# Mutating a nanobody against sporulation initiation phosphotransferase F

The target is bacterial sporulation initiation phosphotransferase F: MPRGEYIIKNKIRILAVEDEAISALLLNAYLAAQGYECGEAVATGEEAVERAARENPDVVFMDIQLAGKMDGIEAARLIKRNRENTQIVFVTAYSDEETMAGAMKIDPLAYILKPFNIEELKKVIDFMDGRCEN

The starting nanobody, numbered sequentially along its chain: EVQLQESGGGLVQAGGSLRLSCAASGSIFGAIKMGWYRQAPGKQREVVAVIFRSGNTGYVDSVKGRFTISRDNAKNTVYLQMNSLKPEDTAVYYCNVAIVSGGFYDEWGKGTLVTVSS

Every structure and binding outcome here comes from computation, with no experimental measurement.

## Ile32→Ala + Ile99→Val + Asp106→Arg

The nanobody's Ile32, in CDR1, rests against the target's Leu109, Lys123 and Phe127, while Ile99 and Asp106 in CDR3 only graze Phe127. How would these mutations shift binding?

It would probably weaken sharply, and no reliable pose emerges. Alanine may leave a hydrophobic gap, though any of the three could be responsible. The starting design remains the parent, the one each new design builds on and is compared with.

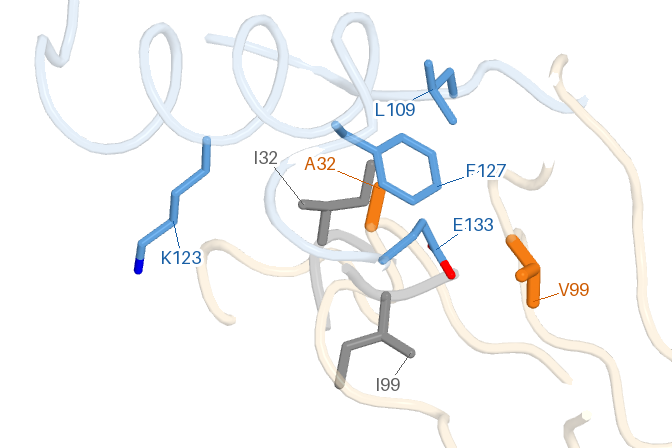
Ile32→Ala and Ile99→Val near the target's Leu109, Lys123 and Phe127, with old side chains gray, new ones orange and target residues blue. These views use one predicted model apiece and draw its polar contacts as dashes; the text follows the consensus of the predictions, so the two can differ.

## Arg53→Trp

Arg53, in CDR2, lies against the target's Lys123, pairing two positive charges. With tryptophan there, does predicted binding go up, go down or stay flat?

Down, by a lot. Although the like charge is gone, the complex becomes too uncertain for contacts to explain why.

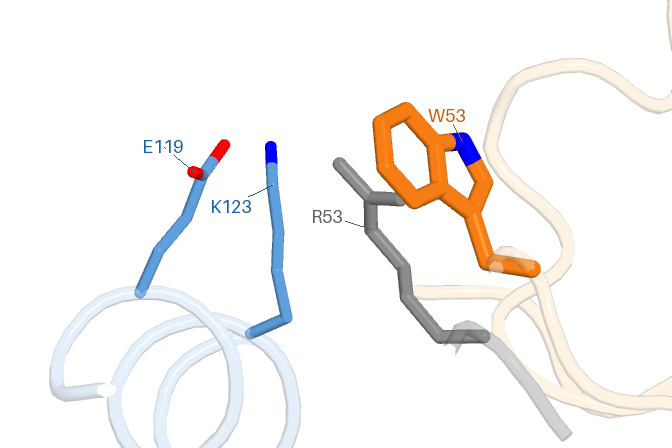
Arg53→Trp overlaid on the parent's pose, beside the target's Glu119 and Lys123.

## Ala98→Leu

Ala98, in CDR3, touches the target's Phe127. Would leucine disrupt binding?

Yes, severely, according to the prediction, which yields no trustworthy pose. A branched side chain may fit poorly so near the ring.

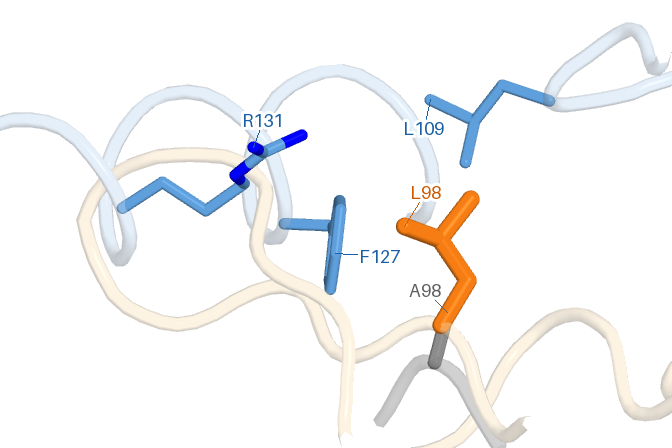
Ala98→Leu overlaid on the parent's pose, near the target's Leu109, Phe127 and Arg131.

## Arg53→Trp + Phe104→Tyr

Besides Arg53's contact with target Lys123, CDR3's Phe104 leans on the target's Phe127 and Arg131. Is this design a worse binder than the parent?

Yes, it is predicted to be far worse, with no clear placement. The tryptophan does this alone, so we learn little about the tyrosine.

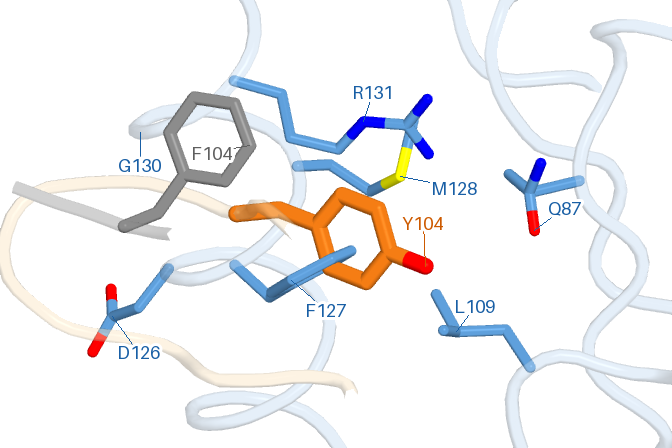
Phe104→Tyr overlaid on the parent's pose, near the target's Asp126, Phe127 and Arg131.

## Arg53→Trp + Gly58→Arg

Arg53 again gives up its place by target Lys123, and CDR2's Gly58 just brushes the target's Met100 and Met104. Would this design lose its grip?

Yes, its modelled grip loosens greatly, leaving the pose unresolved. Adding arginine at 58 does not rescue the tryptophan.

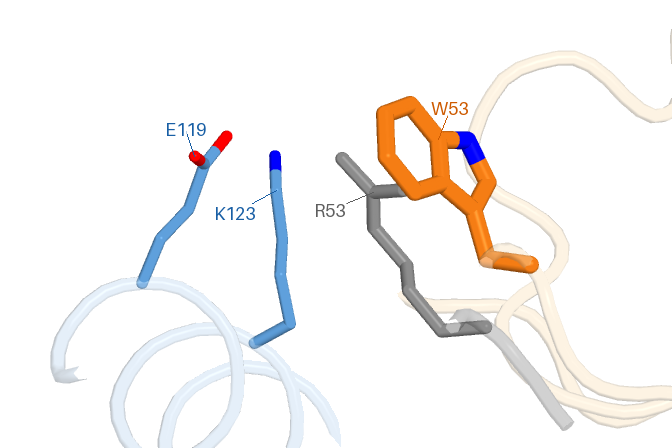
Arg53→Trp overlaid on the parent's pose, with the target's Glu119 and Lys123.

## Phe104→Leu

What happens to binding if the nanobody's Phe104, which meets the target's Phe127 and Arg131, becomes leucine?

It would likely weaken a great deal, and no dependable pose remains. In this parent, a flat ring may suit those aromatic and guanidinium neighbours better than a branched chain.

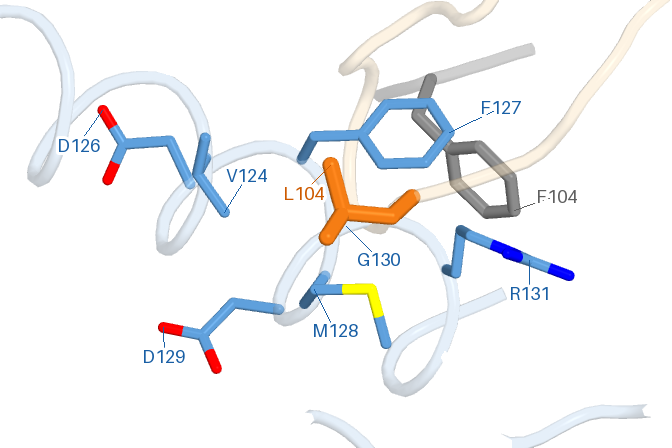
Phe104→Leu overlaid on the parent's pose, near the target's Phe127, Gly130 and Arg131.

## Phe104→Tyr + Tyr105→Met

In CDR3, Phe104 contacts the target's Phe127 and Arg131, while Tyr105 hardly reaches Phe127. Up, down or flat?

Predicted binding goes up, and this design becomes the parent. Tyr104 holds no steady contact, but Met105 settles against the target's Leu109 and Phe127. Flexible methionine may fit that hydrophobic patch well, although the two mutations cannot be credited separately.

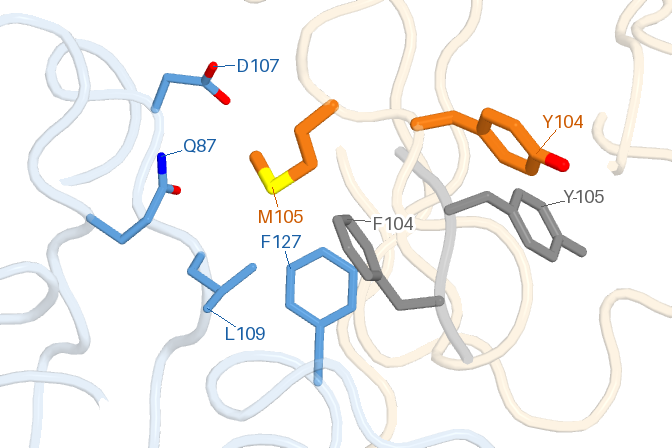
Phe104→Tyr and Tyr105→Met near the target's Leu109 and Phe127, with the old nanobody overlaid on the new pose.

## Phe52→Ile + Arg53→Glu + Ser54→Gly

In CDR2, Phe52 covers the target's Met104, Ala110 and Tyr111, Arg53 adjoins Lys123, and Ser54 skims Glu120. Would these mutations disrupt binding?

Yes, the prediction is much poorer and offers no credible pose. Losing the ring at 52 is a plausible cause, as is glycine loosening the loop.

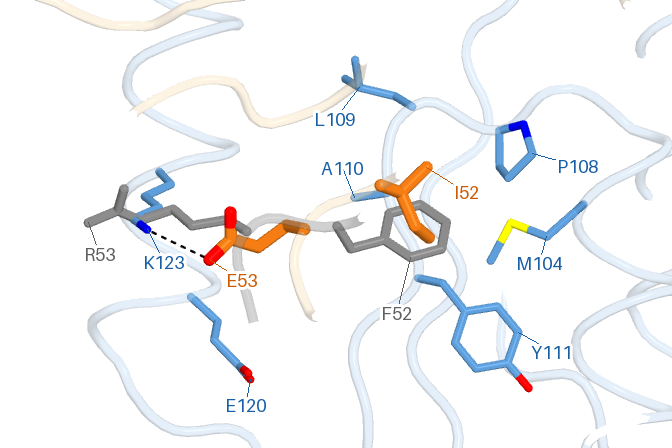
Phe52→Ile and Arg53→Glu near the target's Met104, Tyr111 and Lys123.

## Ser54→Trp + Val100→Tyr

Ser54 scarcely meets the target's Glu120, and CDR3's Val100 sits on its Asp126 and Phe127. Is this design worse than the parent?

Yes, predicted binding is worse, and the pose shifts. Trp54 reaches the target's Lys123 and Val124, while Tyr100 lands on its Ile12, Val59, Leu109 and Met128. The nanobody's Val50 loses target Met104, and Arg53 trades Lys123 for Phe127. The larger side chains seem to gain contacts by displacing established ones.

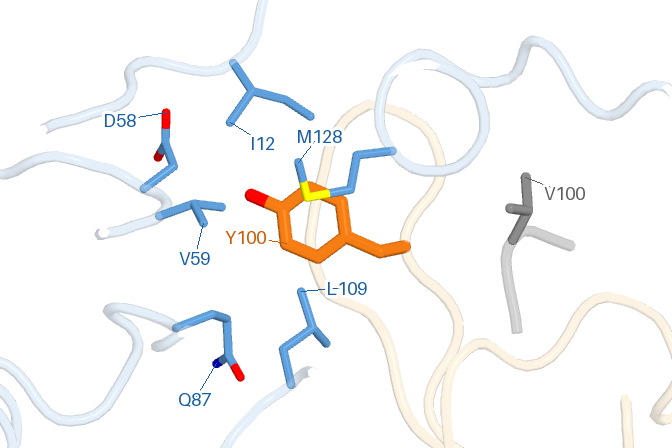
Val100→Tyr near the target's Ile12, Val59, Leu109 and Met128, with the old nanobody overlaid on the new pose.

## Ile32→Leu + Gly58→Ser + Val100→Ala

Ile32 now touches the target's Leu109, Lys123, Val124 and Phe127. Gly58 grazes its Met100 and Met104, and Val100 contacts Asp126 and Phe127. Would the grip slip?

Yes, it is expected to slip badly, with no settled pose. Reshaping one contact with Phe127 while shrinking another may be too much, though the serine could also contribute.

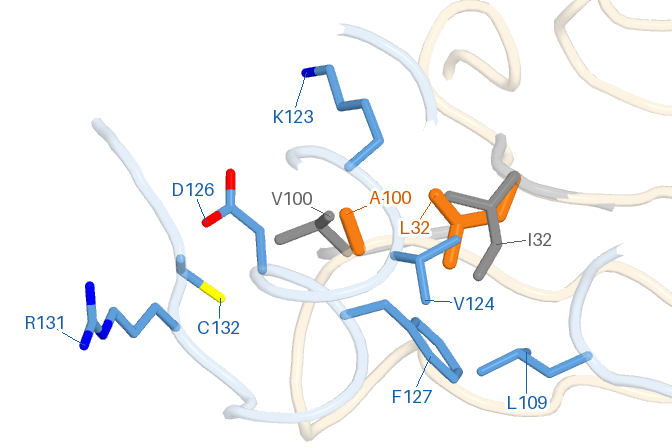
Ile32→Leu and Val100→Ala overlaid on the parent's pose, near the target's Leu109, Asp126 and Phe127.

## Phe52→Tyr + Ser101→Ala + Met105→Phe

Phe52 lies on the target's Met104, Ala110 and Tyr111. In CDR3, Ser101 has no lasting contact, and Met105 meets target Leu109 and Phe127. How would binding respond?

It would probably fall steeply. With no reliable pose, contacts cannot single out a cause.

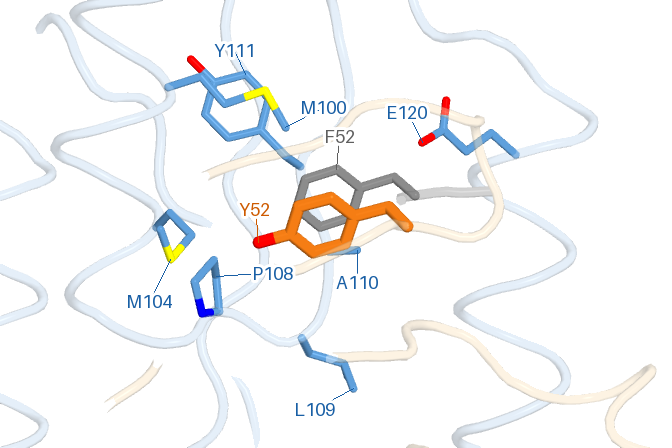
Phe52→Tyr near the target's Met104, Ala110 and Tyr111.

## Arg53→Glu + Ser54→Asp + Ala98→Lys

Arg53 still abuts the target's Lys123, Ser54 brushes its Glu120, and Ala98 touches Phe127. Which way does binding move?

Up, by a large predicted margin, making this the new parent. Glu53 forms a salt bridge with target Lys123, and Lys98 lies against Leu109 and Phe127, presumably using its unbranched hydrocarbon stem. The nanobody's Val47 gains target Asp107, and Tyr104 gains Gly130 and Asn134.

Together these may outweigh having both new acids near the target's Glu120. No single mutation earns the credit, and Glu53 also appeared in a much poorer design.

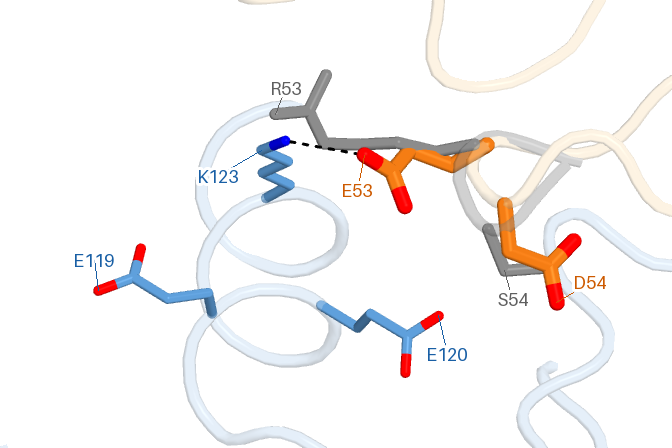
Arg53→Glu and Ser54→Asp beside the target's Glu119, Glu120 and Lys123.

## Glu53→Trp

Glu53 bridges to the target's Lys123 but sits near the like-charged Glu120. Would tryptophan disrupt binding?

No, it enhances predicted binding and is carried forward. Trp53 spreads across the target's Glu119, Glu120 and Lys123, probably covering their hydrocarbon stems while removing a repulsion.

The same residue fared very poorly in the starting design. Its value apparently depends on the mutations since acquired at 54, 98, 104 and 105, though which of them matters is unclear.

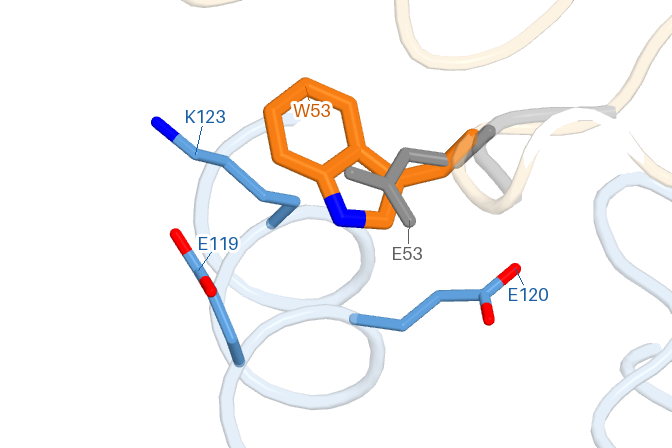
Glu53→Trp beside the target's Glu119, Glu120 and Lys123.

## Phe52→Tyr + Asp54→Ser + Tyr104→Asp

Phe52 contacts the target's Met104, Pro108, Ala110 and Tyr111, and Asp54 is near its Glu120. Tyr104 spans target Phe127, Gly130, Arg131 and Asn134. Does this design bind worse than the parent?

Yes, the prediction is worse. Tyr52 keeps a broad footprint and Ser54 removes a like charge, but Asp104 makes no steady contact. The nanobody's Val60 also leaves the target's Met104 and Lys105. These losses may outweigh a new salt bridge from Asp106 to target Arg131.

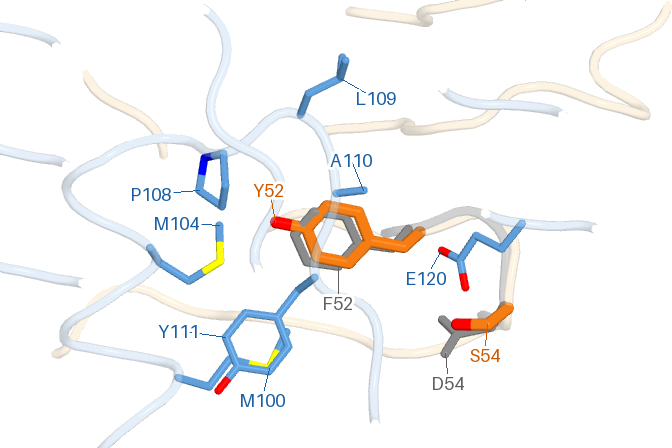
Phe52→Tyr and Asp54→Ser near the target's Met104, Tyr111 and Glu120.

## Ile32→Arg + Val100→Ala + Met105→Leu

Ile32 touches the target's Leu109, Lys123 and Phe127, Val100 touches its Lys123, Asp126 and Phe127, and Met105 now only grazes Phe127. Would this design lose its hold?

Yes, its computed hold is far weaker. Arg32 loses target Lys123, Ala100 keeps only Phe127, and Leu105 has no stable contact. Phe52 also loses target Tyr111, and Trp53 loses Glu119 and Glu120. Thinner packing, perhaps with repulsion between Arg32 and Lys123, could explain the drop.

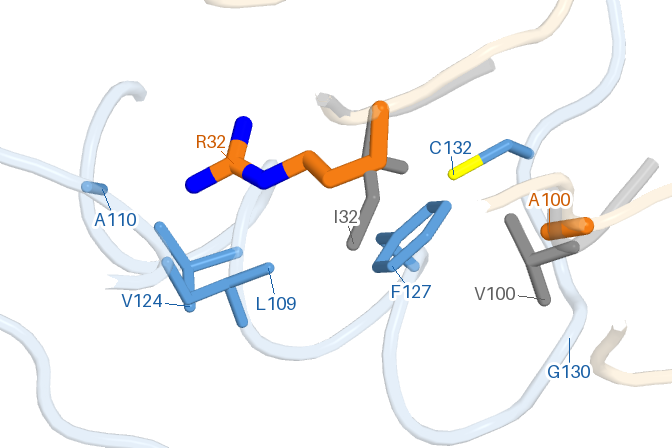
Ile32→Arg and Val100→Ala near the target's Leu109 and Phe127, with the old nanobody overlaid on the new pose.

## What the target wants

The best design carries Arg53→Trp + Ser54→Asp + Ala98→Lys + Phe104→Tyr + Tyr105→Met, and is predicted to bind far better than the start.

Its sequence is: EVQLQESGGGLVQAGGSLRLSCAASGSIFGAIKMGWYRQAPGKQREVVAVIFWDGNTGYVDSVKGRFTISRDNAKNTVYLQMNSLKPEDTAVYYCNVKIVSGGYMDEWGKGTLVTVSS

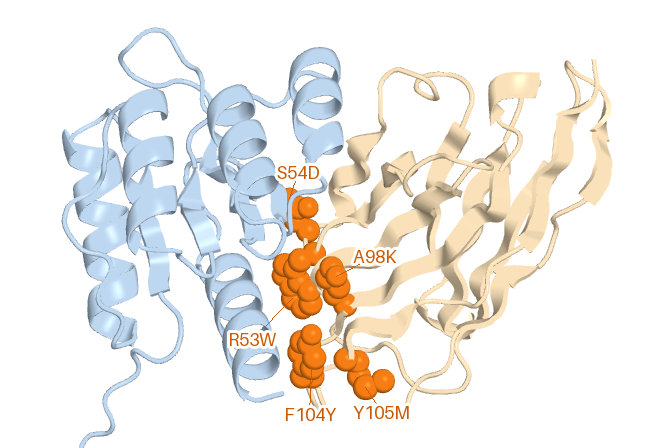
The final complex, with the target pale blue, the nanobody pale orange and side chains that differ from the start as orange spheres.

The predictions favor close packing around the target's Leu109 and Phe127, supplied by compact hydrophobic Ile32 and Val100, the long stem of Lys98 and a ring at 104. On the target's Met104 patch, they favor aromatic Phe52, with Val47, Val50 and Val60 alongside. The nanobody's Lys33 and Tyr37, never mutated, add a salt bridge and a hydrogen bond to target Asp107. Over the target's Glu119, Glu120 and Lys123, tryptophan at 53 is preferred to glutamate, but its benefit appears only with the other four mutations present.

The predictions disfavor leucine at 98 or 104 and tryptophan at 53 in the starting background. Every design that replaces Ile32, Phe52 or Val100 also does worse, though always with other mutations, so those three are sensible to keep rather than proven essential.